Mutational analysis of a nanobody modelled against a ParE-like toxin domain

A phenylalanine on a β-strand, joined by a tyrosine and flanked by charged residues, marked the site studied on the target, a type II bacterial toxin-antitoxin system ParE-like toxin domain-containing protein from Bacillota. All structures and binding effects reported here came from prediction rather than measurement.

Target sequence: MMYKAVLLPRAEKQLRKLKDRGLIQEFRECLREICEQPSRKSKVGDLQGVWAHGFSYRGVSYRVAYFLDREKQTVYVIGLGSHEGFWEEIKRYLK

Starting nanobody sequence: EVQLVESGGGVVQPGGSLRLSCVASRIDFLTDLMAWYRQTPGNQRDWLATIVTGGYTEYADSVKGRFTVSRDNAKNTVYLQMNSLRPEDTALYYCRDPNLEYWGQGTLVTVSS

This is the structural model for those sequences.
């Protein structure tokens, strides 16, 4: 069964600021993949309850961070990032 | 090991109010996404409200306008303020981090004359 996606404020703001249509399209494709089969593989290190799904675009690796509510079948999208400090930014945003 | 303890349930008359509390036993686990559910005998658990660090909240239609979820990170506590209670709200209430794979014992709310 397909999950529904909710963009949290940080992710919504990021999407509105994206200028590259190709990147926006890859991000939307990534969300569709997450909603069809939410990751069951790994949690992000110290961020218990945060999952990640990656994609590549023009040689850059991106990751989408999200929460899962399996009972409600909802994916809460926290944000998108491509740099080493991304997880520290997510940690600060959530704290 | 994380434990979530619900409290604040009790018996109240229709139209009354209750405030439920949910306290995490370990401070680093009441941080991200918390949700309230309720269950009546013979039924599946119903989602009621979600709160995310950063201020996002979301409510089921059946409780929107009557219930308010909030959090106090300093006290490691999530609250569910329930107003204008109806007999239909009688249930066992649970708080949950949806990423945890267990349910607590819940706190019972009975709305009766």
């Amino acid at each position: 069964m397909m999950y529904k996606a909710v963009l949290l404020p940080r992710a919504e703001k990021q999407l509105r600021k994206l200028k590259d249509r190709g990147l926006i399209q890859e991000f939307r494709e990534c969300l569709r993949e997450i909603c069809e089969q939410p990751s069951r593989k790994s949690k992000v290190g110290d961020l218990q309850g945060v999952w990640a799904h990656g994609f590549s675009y023009r040689g850059v690796s991106y990751r989408v961070a999200y929460f899962l509510d399996r009972e409600k079948q909802t994916v809460y999208v926290i944000g998108l990032g491509s740099h080493e400090g991304f997880w520290e930014e997510i940690k600060r945003y959530l704290k | 090991e994380v434990q979530l303890v619900e409290s604040g349930g009790g018996v109240v008359q229709p139209g009354g109010s209750l405030r439920l509390s949910c306290v995490a036993s370990r401070i680093d686990f009441l941080t991200d996404l918390m949700a309230w559910y309720r269950q009546t005998p013979g039924n599946q658990r119903d989602w009621l409200a979600t709160i995310v660090t950063g201020g996002y909240t979301e409510y089921a239609d059946s409780v929107k306008g009557r219930f308010t979820v909030s959090r106090d990170n300093a006290k490691n506590t999530v609250y569910l303020q329930m107003n204008s209670l109806r007999p239909e709200d009688t249930a066992l209430y649970y708080c949950r981090d949806p990423n945890l794979e267990y349910w607590g014992q819940g706190t019972l709310v009975t709305v009766s004359s």

Numbering ran sequentially along each chain, without an antibody scheme. Initially, binder D32 and L33 (CDR1) lay against target F67, CDR2 reached target Y76 and L94, and CDR3 met target G49 and D69. Each variant was built on and compared with the incumbent, the best design up to that point.

1. Predicted binding by the D28L+Y56I variant fell far behind that of the incumbent, here the starting design. No reliable complex emerged. Binder D28 (CDR1) had made no persistent contact, whereas Y56 (CDR2) had covered target L8, P9 and Y76. Isoleucine may have been too small to replace the ring, although the two mutations were not separated.

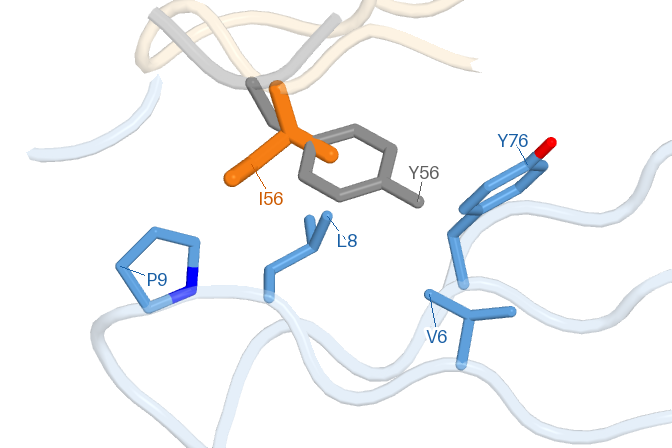
Y56I beside target V6, L8, P9 and Y76, with the old side chain in gray, the new one in orange and target residues in blue. Dashes in these pictures mark polar contacts in a single prediction; the text goes by what most predictions agree on, which may be fewer bonds.

2. Modelled binding after F29W+E58A was greatly reduced, and the nanobody could not be placed with confidence. Binder F29 (CDR1) had not engaged the target steadily. E58 (CDR2) had formed a salt bridge with target K72 and a hydrogen bond with Y76, neither of which an alanine side chain can supply.

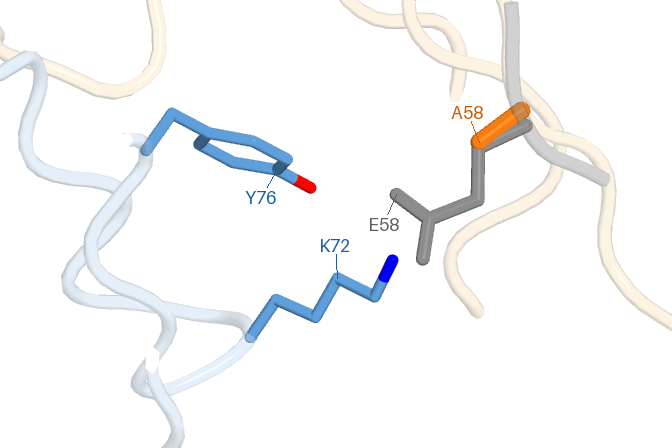
E58A with target K72 and Y76.

3. The binder bearing D28N+T50D was predicted to underperform the incumbent by a wide margin. Its placement was uncertain. Binder D28 had lacked stable contacts and T50 (CDR2) had only grazed target Y76, so lost contacts explained little. A carboxylate at the edge of an aromatic surface may have been costly to desolvate.

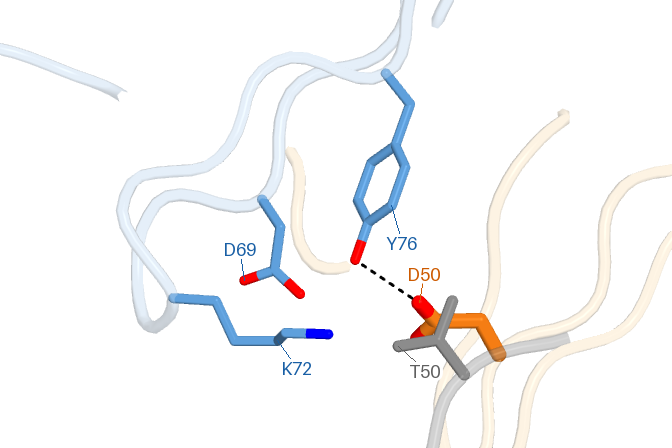
T50D with target D69, K72 and Y76.

4. Computed binding by the L33Y+T50V variant trailed far behind that of the incumbent, again without a dependable structure. Binder L33 had rested against target F67 and Y76. Tyrosine added bulk and a hydroxyl there, while valine removed the hydroxyl of T50, and either change could have been responsible.

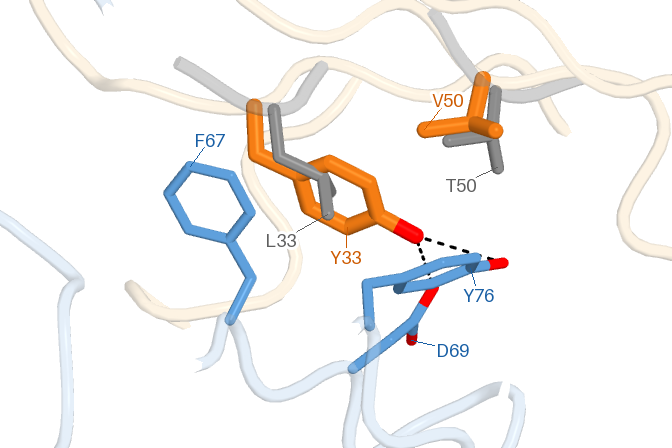
L33Y+T50V with target F67, D69 and Y76.

5. Binding after T53L+N99E was predicted to be reduced. The binding mode was unresolved. Binder T53 (CDR2) had contacted target L94 and K95, and N99 (CDR3) had hydrogen-bonded to the backbone of target G49. Glutamate is longer and lacks the amide hydrogen-bond donor, which may have suited that loop poorly.

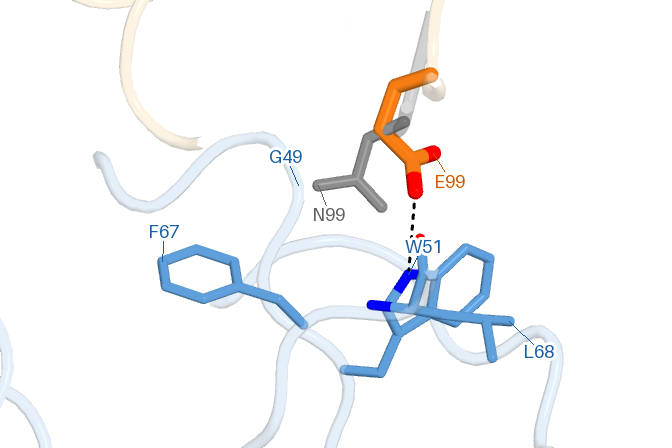
N99E with target G49, W51, F67 and L68.

6. The binder bearing L30R+T53I outperformed the incumbent in the prediction and replaced it. Binder L30 (CDR1) had made no lasting contact, but R30 hydrogen-bonded to the backbone of target D46 and Q48 and lay against L94. I53 kept target L94 and exchanged K95 for F67. A long donor reaching a loop and a branched hydrocarbon meeting nonpolar residues both plausibly helped. Elsewhere, binder V52 gained target Y76, E58 paired with K4 and N99 reached F67, while framework Y37 lost D69 and E71.

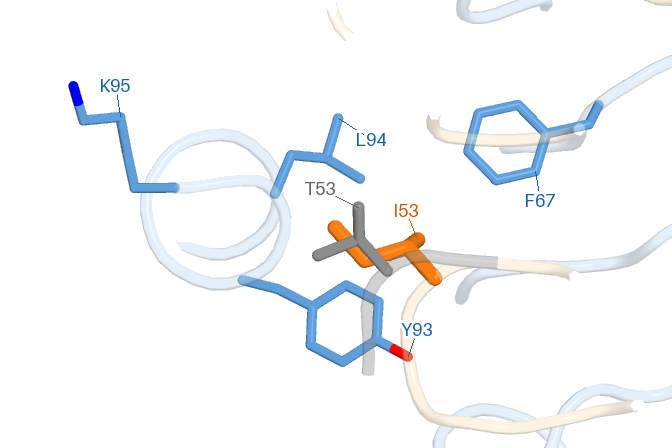
T53I with target F67, Y93, L94 and K95.

7. Predicted binding by the L33F+N99L variant lagged far behind that of the new incumbent, and no trustworthy complex was obtained. Binder L33 had touched target Y76. N99 had nestled against target G49, W51 and F67, hydrogen-bonding to the backbone of G49 and L68. Leucine offered no polar side-chain group, but its effect could not be separated from that of F33.

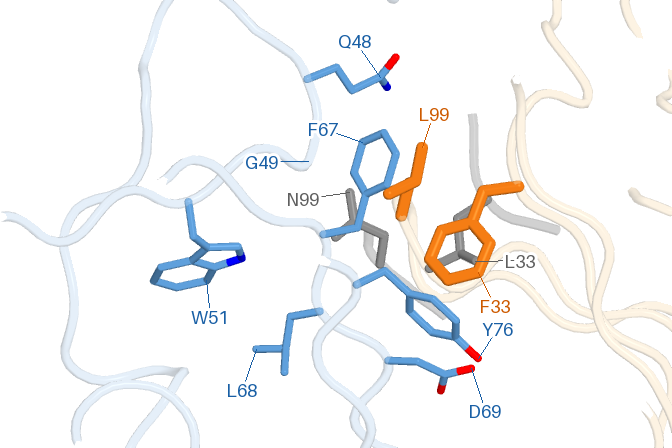
L33F+N99L with target Q48, G49, W51, F67, L68, D69 and Y76.

8. Modelled binding after R30Q+I53L dropped sharply. Binder Q30, shorter and uncharged, retained none of the arginine's contacts with target D46, Q48 and L94. L53 kept target L94 but lost F67, which binder N99 also released. Reach at position 30 and side-chain branching at 53 may therefore both have mattered.

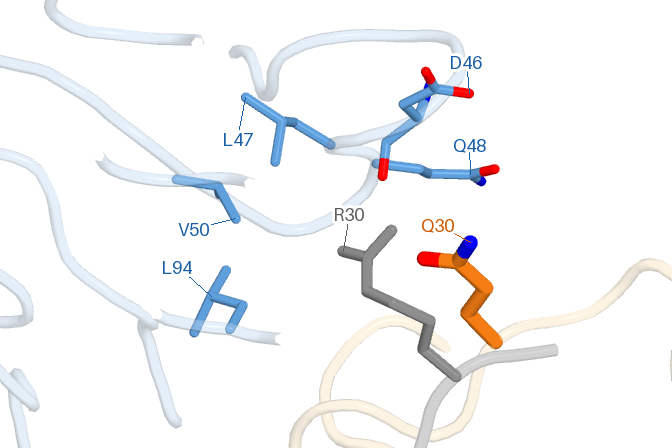
R30Q with target D46, L47, Q48, V50 and L94.

9. The binder bearing T50N+N99I was expected to fare much worse than the incumbent. Binder N50 gained a hydrogen bond to target Y76, and L100 picked up Q48. However, I99 kept only nonpolar contact with target G49 and F67, and binder R30 lost its bond to D46. The weakened hold on that loop may have outweighed the gains.

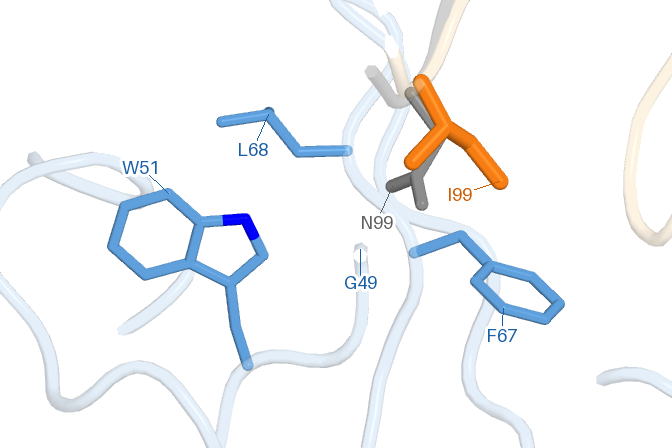
N99I with target G49, W51, F67 and L68.

10. Computed binding by the R30Y+L33F variant fell well short of that of the incumbent. Binder F33 extended the leucine's contact with target Y76 to F67 and L68, but Y30 abandoned the D46–Q48 backbone and merely brushed K95. Binder D32 and I53 lost target F67 and V52 lost Y76, although Y37 gained E71 and Y56 gained P9. Losing the arginine was a plausible cause, in line with variant 8.

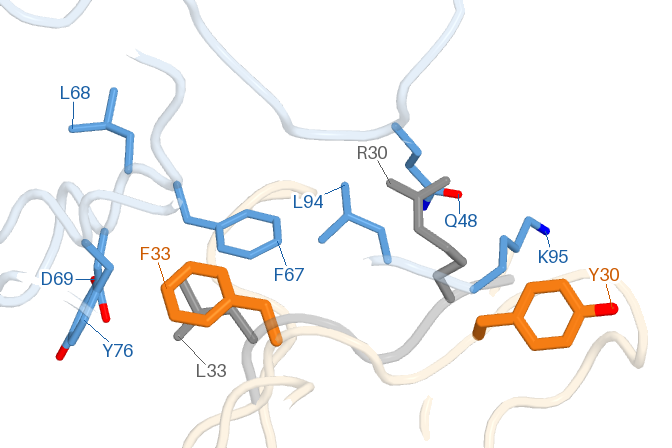
R30Y+L33F with target Q48, F67, L68, D69, Y76, L94 and K95.

11. Binding after V52L+N99L was predicted to be far weaker, with no well-defined arrangement of the chains. Binder V52 (CDR2) had fitted among target L8, F67 and Y76, where a longer side chain may have been crowded. The amide at position 99 was removed as well.

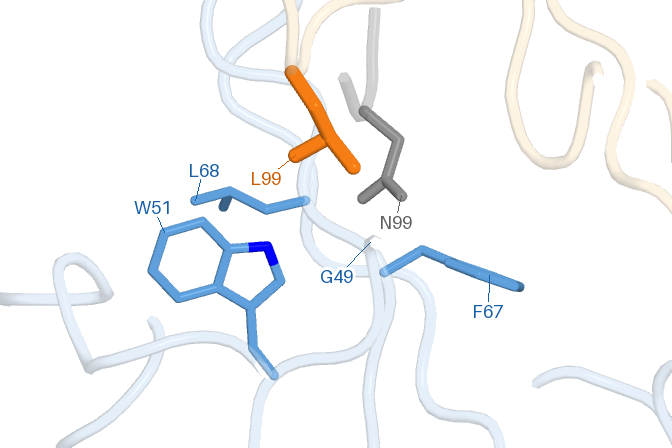
N99L with target G49, W51, F67 and L68.

12. The binder bearing N99L+L100R underperformed the incumbent in the model. Binder L99 stayed against target G49 and F67 but made no hydrogen bonds. R100 (CDR3) gave up the leucine's contact with target G49 and only skimmed Q48, so the added charge apparently found no partner.

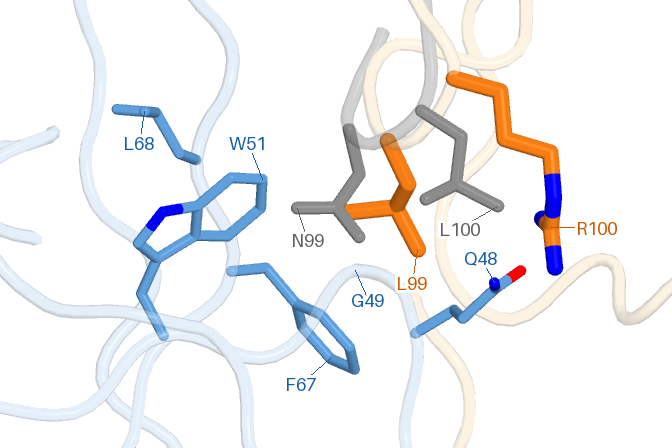
N99L+L100R with target Q48, G49, W51, F67 and L68.

13. Predicted binding by the N99L+E101G variant was far below that of the incumbent. Binder L99 retained only target F67, and glycine at 101 (CDR3) eliminated a salt bridge with target R70. Binder L100 gained target Q48, which probably did little to offset the lost polar interactions.

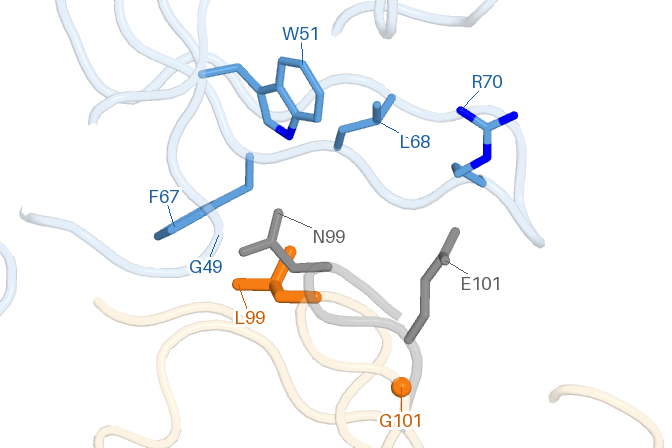
N99L+E101G with target G49, W51, F67, L68 and R70.

14. Modelled binding after V52I+L100K was reduced. Binder I52 preserved the valine's contacts with target L8, F67 and Y76, whereas K100 left G49 and found no stable partner. Binder Y37 regained target E71, but the E58–K4 and E101–R70 salt bridges and the N99–F67 contact disappeared. As in variant 12, a cation seemed a poor substitute for L100.

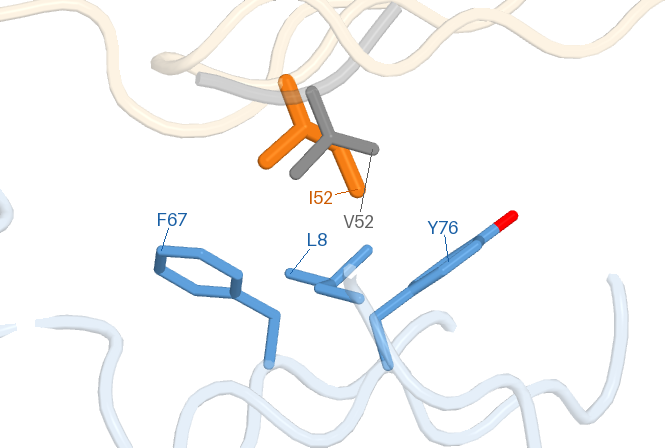
V52I with target L8, F67 and Y76.

15. The binder bearing L33F+P98K was predicted to outperform the incumbent by a large margin and took its place. Binder F33 spread across target F67, L68, D69 and Y76. P98 (CDR3) had simply leaned on target D69, whereas K98 formed salt bridges with D69 and E71. Binder Y37, I53 and L100 gained target E71, Y93 and Q48, respectively. Binder E58 lost target K72, and N99 lost its hydrogen bonds to G49 and L68, so these were evidently dispensable here. Because L33F had also appeared in variants 7 and 10, the benefit probably depended on its context, including charge pairing by K98, which was never tested alone.

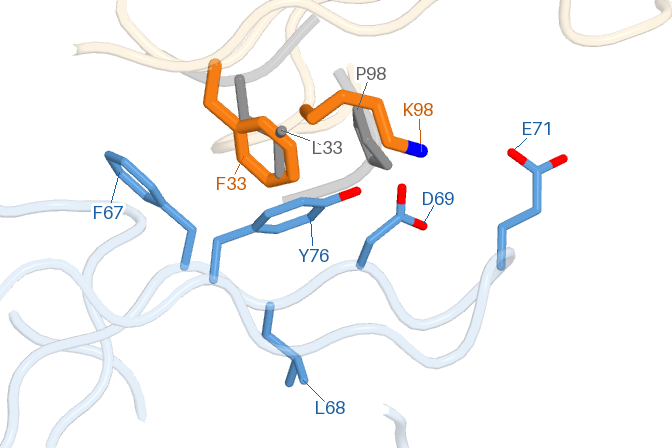
L33F+P98K with target F67, L68, D69, E71 and Y76.

16. Computed binding by the G54R+E58M variant trailed that of the new incumbent badly, and the nanobody adopted a different orientation. Binder G54 (CDR2) had lain just within reach of target P9 and Y93, whereas R54 grazed K72. M58 lost the hydrogen bond to target Y76 and settled against L94. Added bulk at 54 or the missing carboxylate could have driven the shift.

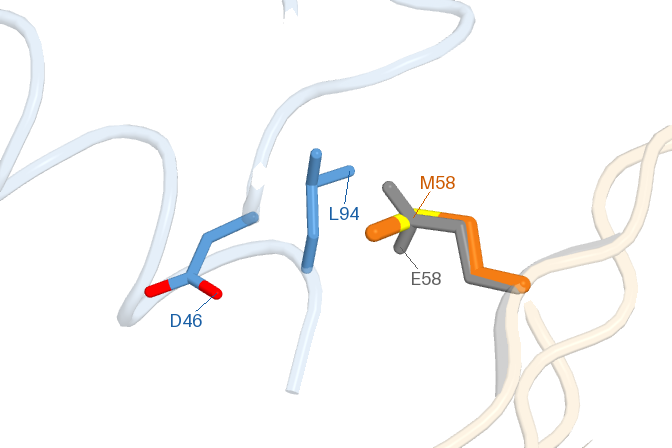
E58M with target D46 and L94, the previous binder being superimposed on the new pose.

17. Binding after V52M+R96S was predicted to decline steeply. Binder M52 kept target L8 and Y76 but lost F67, and serine at 96 (CDR3) removed a salt bridge with target E71. Binder E58 recovered target K72, but R30 lost L94, F33 lost L68 and Y37 lost E71. Poorer aromatic packing and weaker charge pairing may both have contributed.

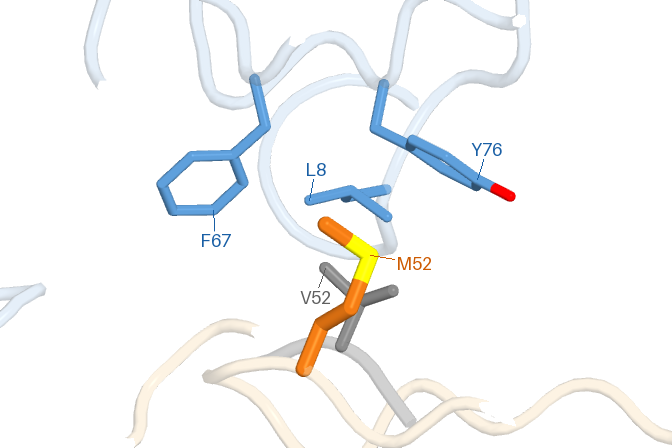
V52M with target L8, F67 and Y76.

The best design overall was variant 15, which carried L30R+L33F+T53I+P98K. Its interface was modelled with confidence, and its predicted binding far surpassed that of the starting nanobody.

Final sequence: EVQLVESGGGVVQPGGSLRLSCVASRIDFRTDFMAWYRQTPGNQRDWLATIVIGGYTEYADSVKGRFTVSRDNAKNTVYLQMNSLRPEDTALYYCRDKNLEYWGQGTLVTVSS

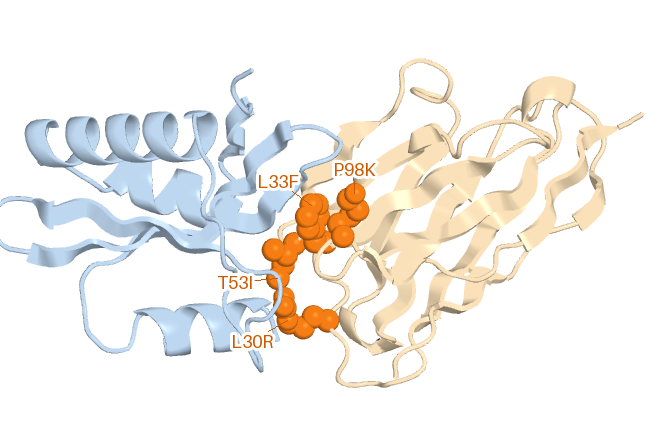
The whole final complex, with the target in pale blue, the binder in pale orange and side chains differing from the start as orange spheres.

Taken together, the predictions favored covering target F67, Y76 and the neighboring L8, Y93 and L94 with well-fitted nonpolar side chains: binder F33, a compact V52, a β-branched I53 and an aromatic Y56. Around this core they favored cations with specific partners, namely binder R30 for the target D46–Q48 backbone and R96 and K98 for the acidic D69/E71 patch. Retaining binder E58 beside target Y76, N99 beside G49 and F67, and L100 beside Q48 was also favored. Changes to avoid, by the same predictions, were larger residues at binder position 52, leucine at 53, cations at 100, and the replacements tried for R30, T50, E58 and N99. Since every variant combined two mutations, these preferences remained inferences.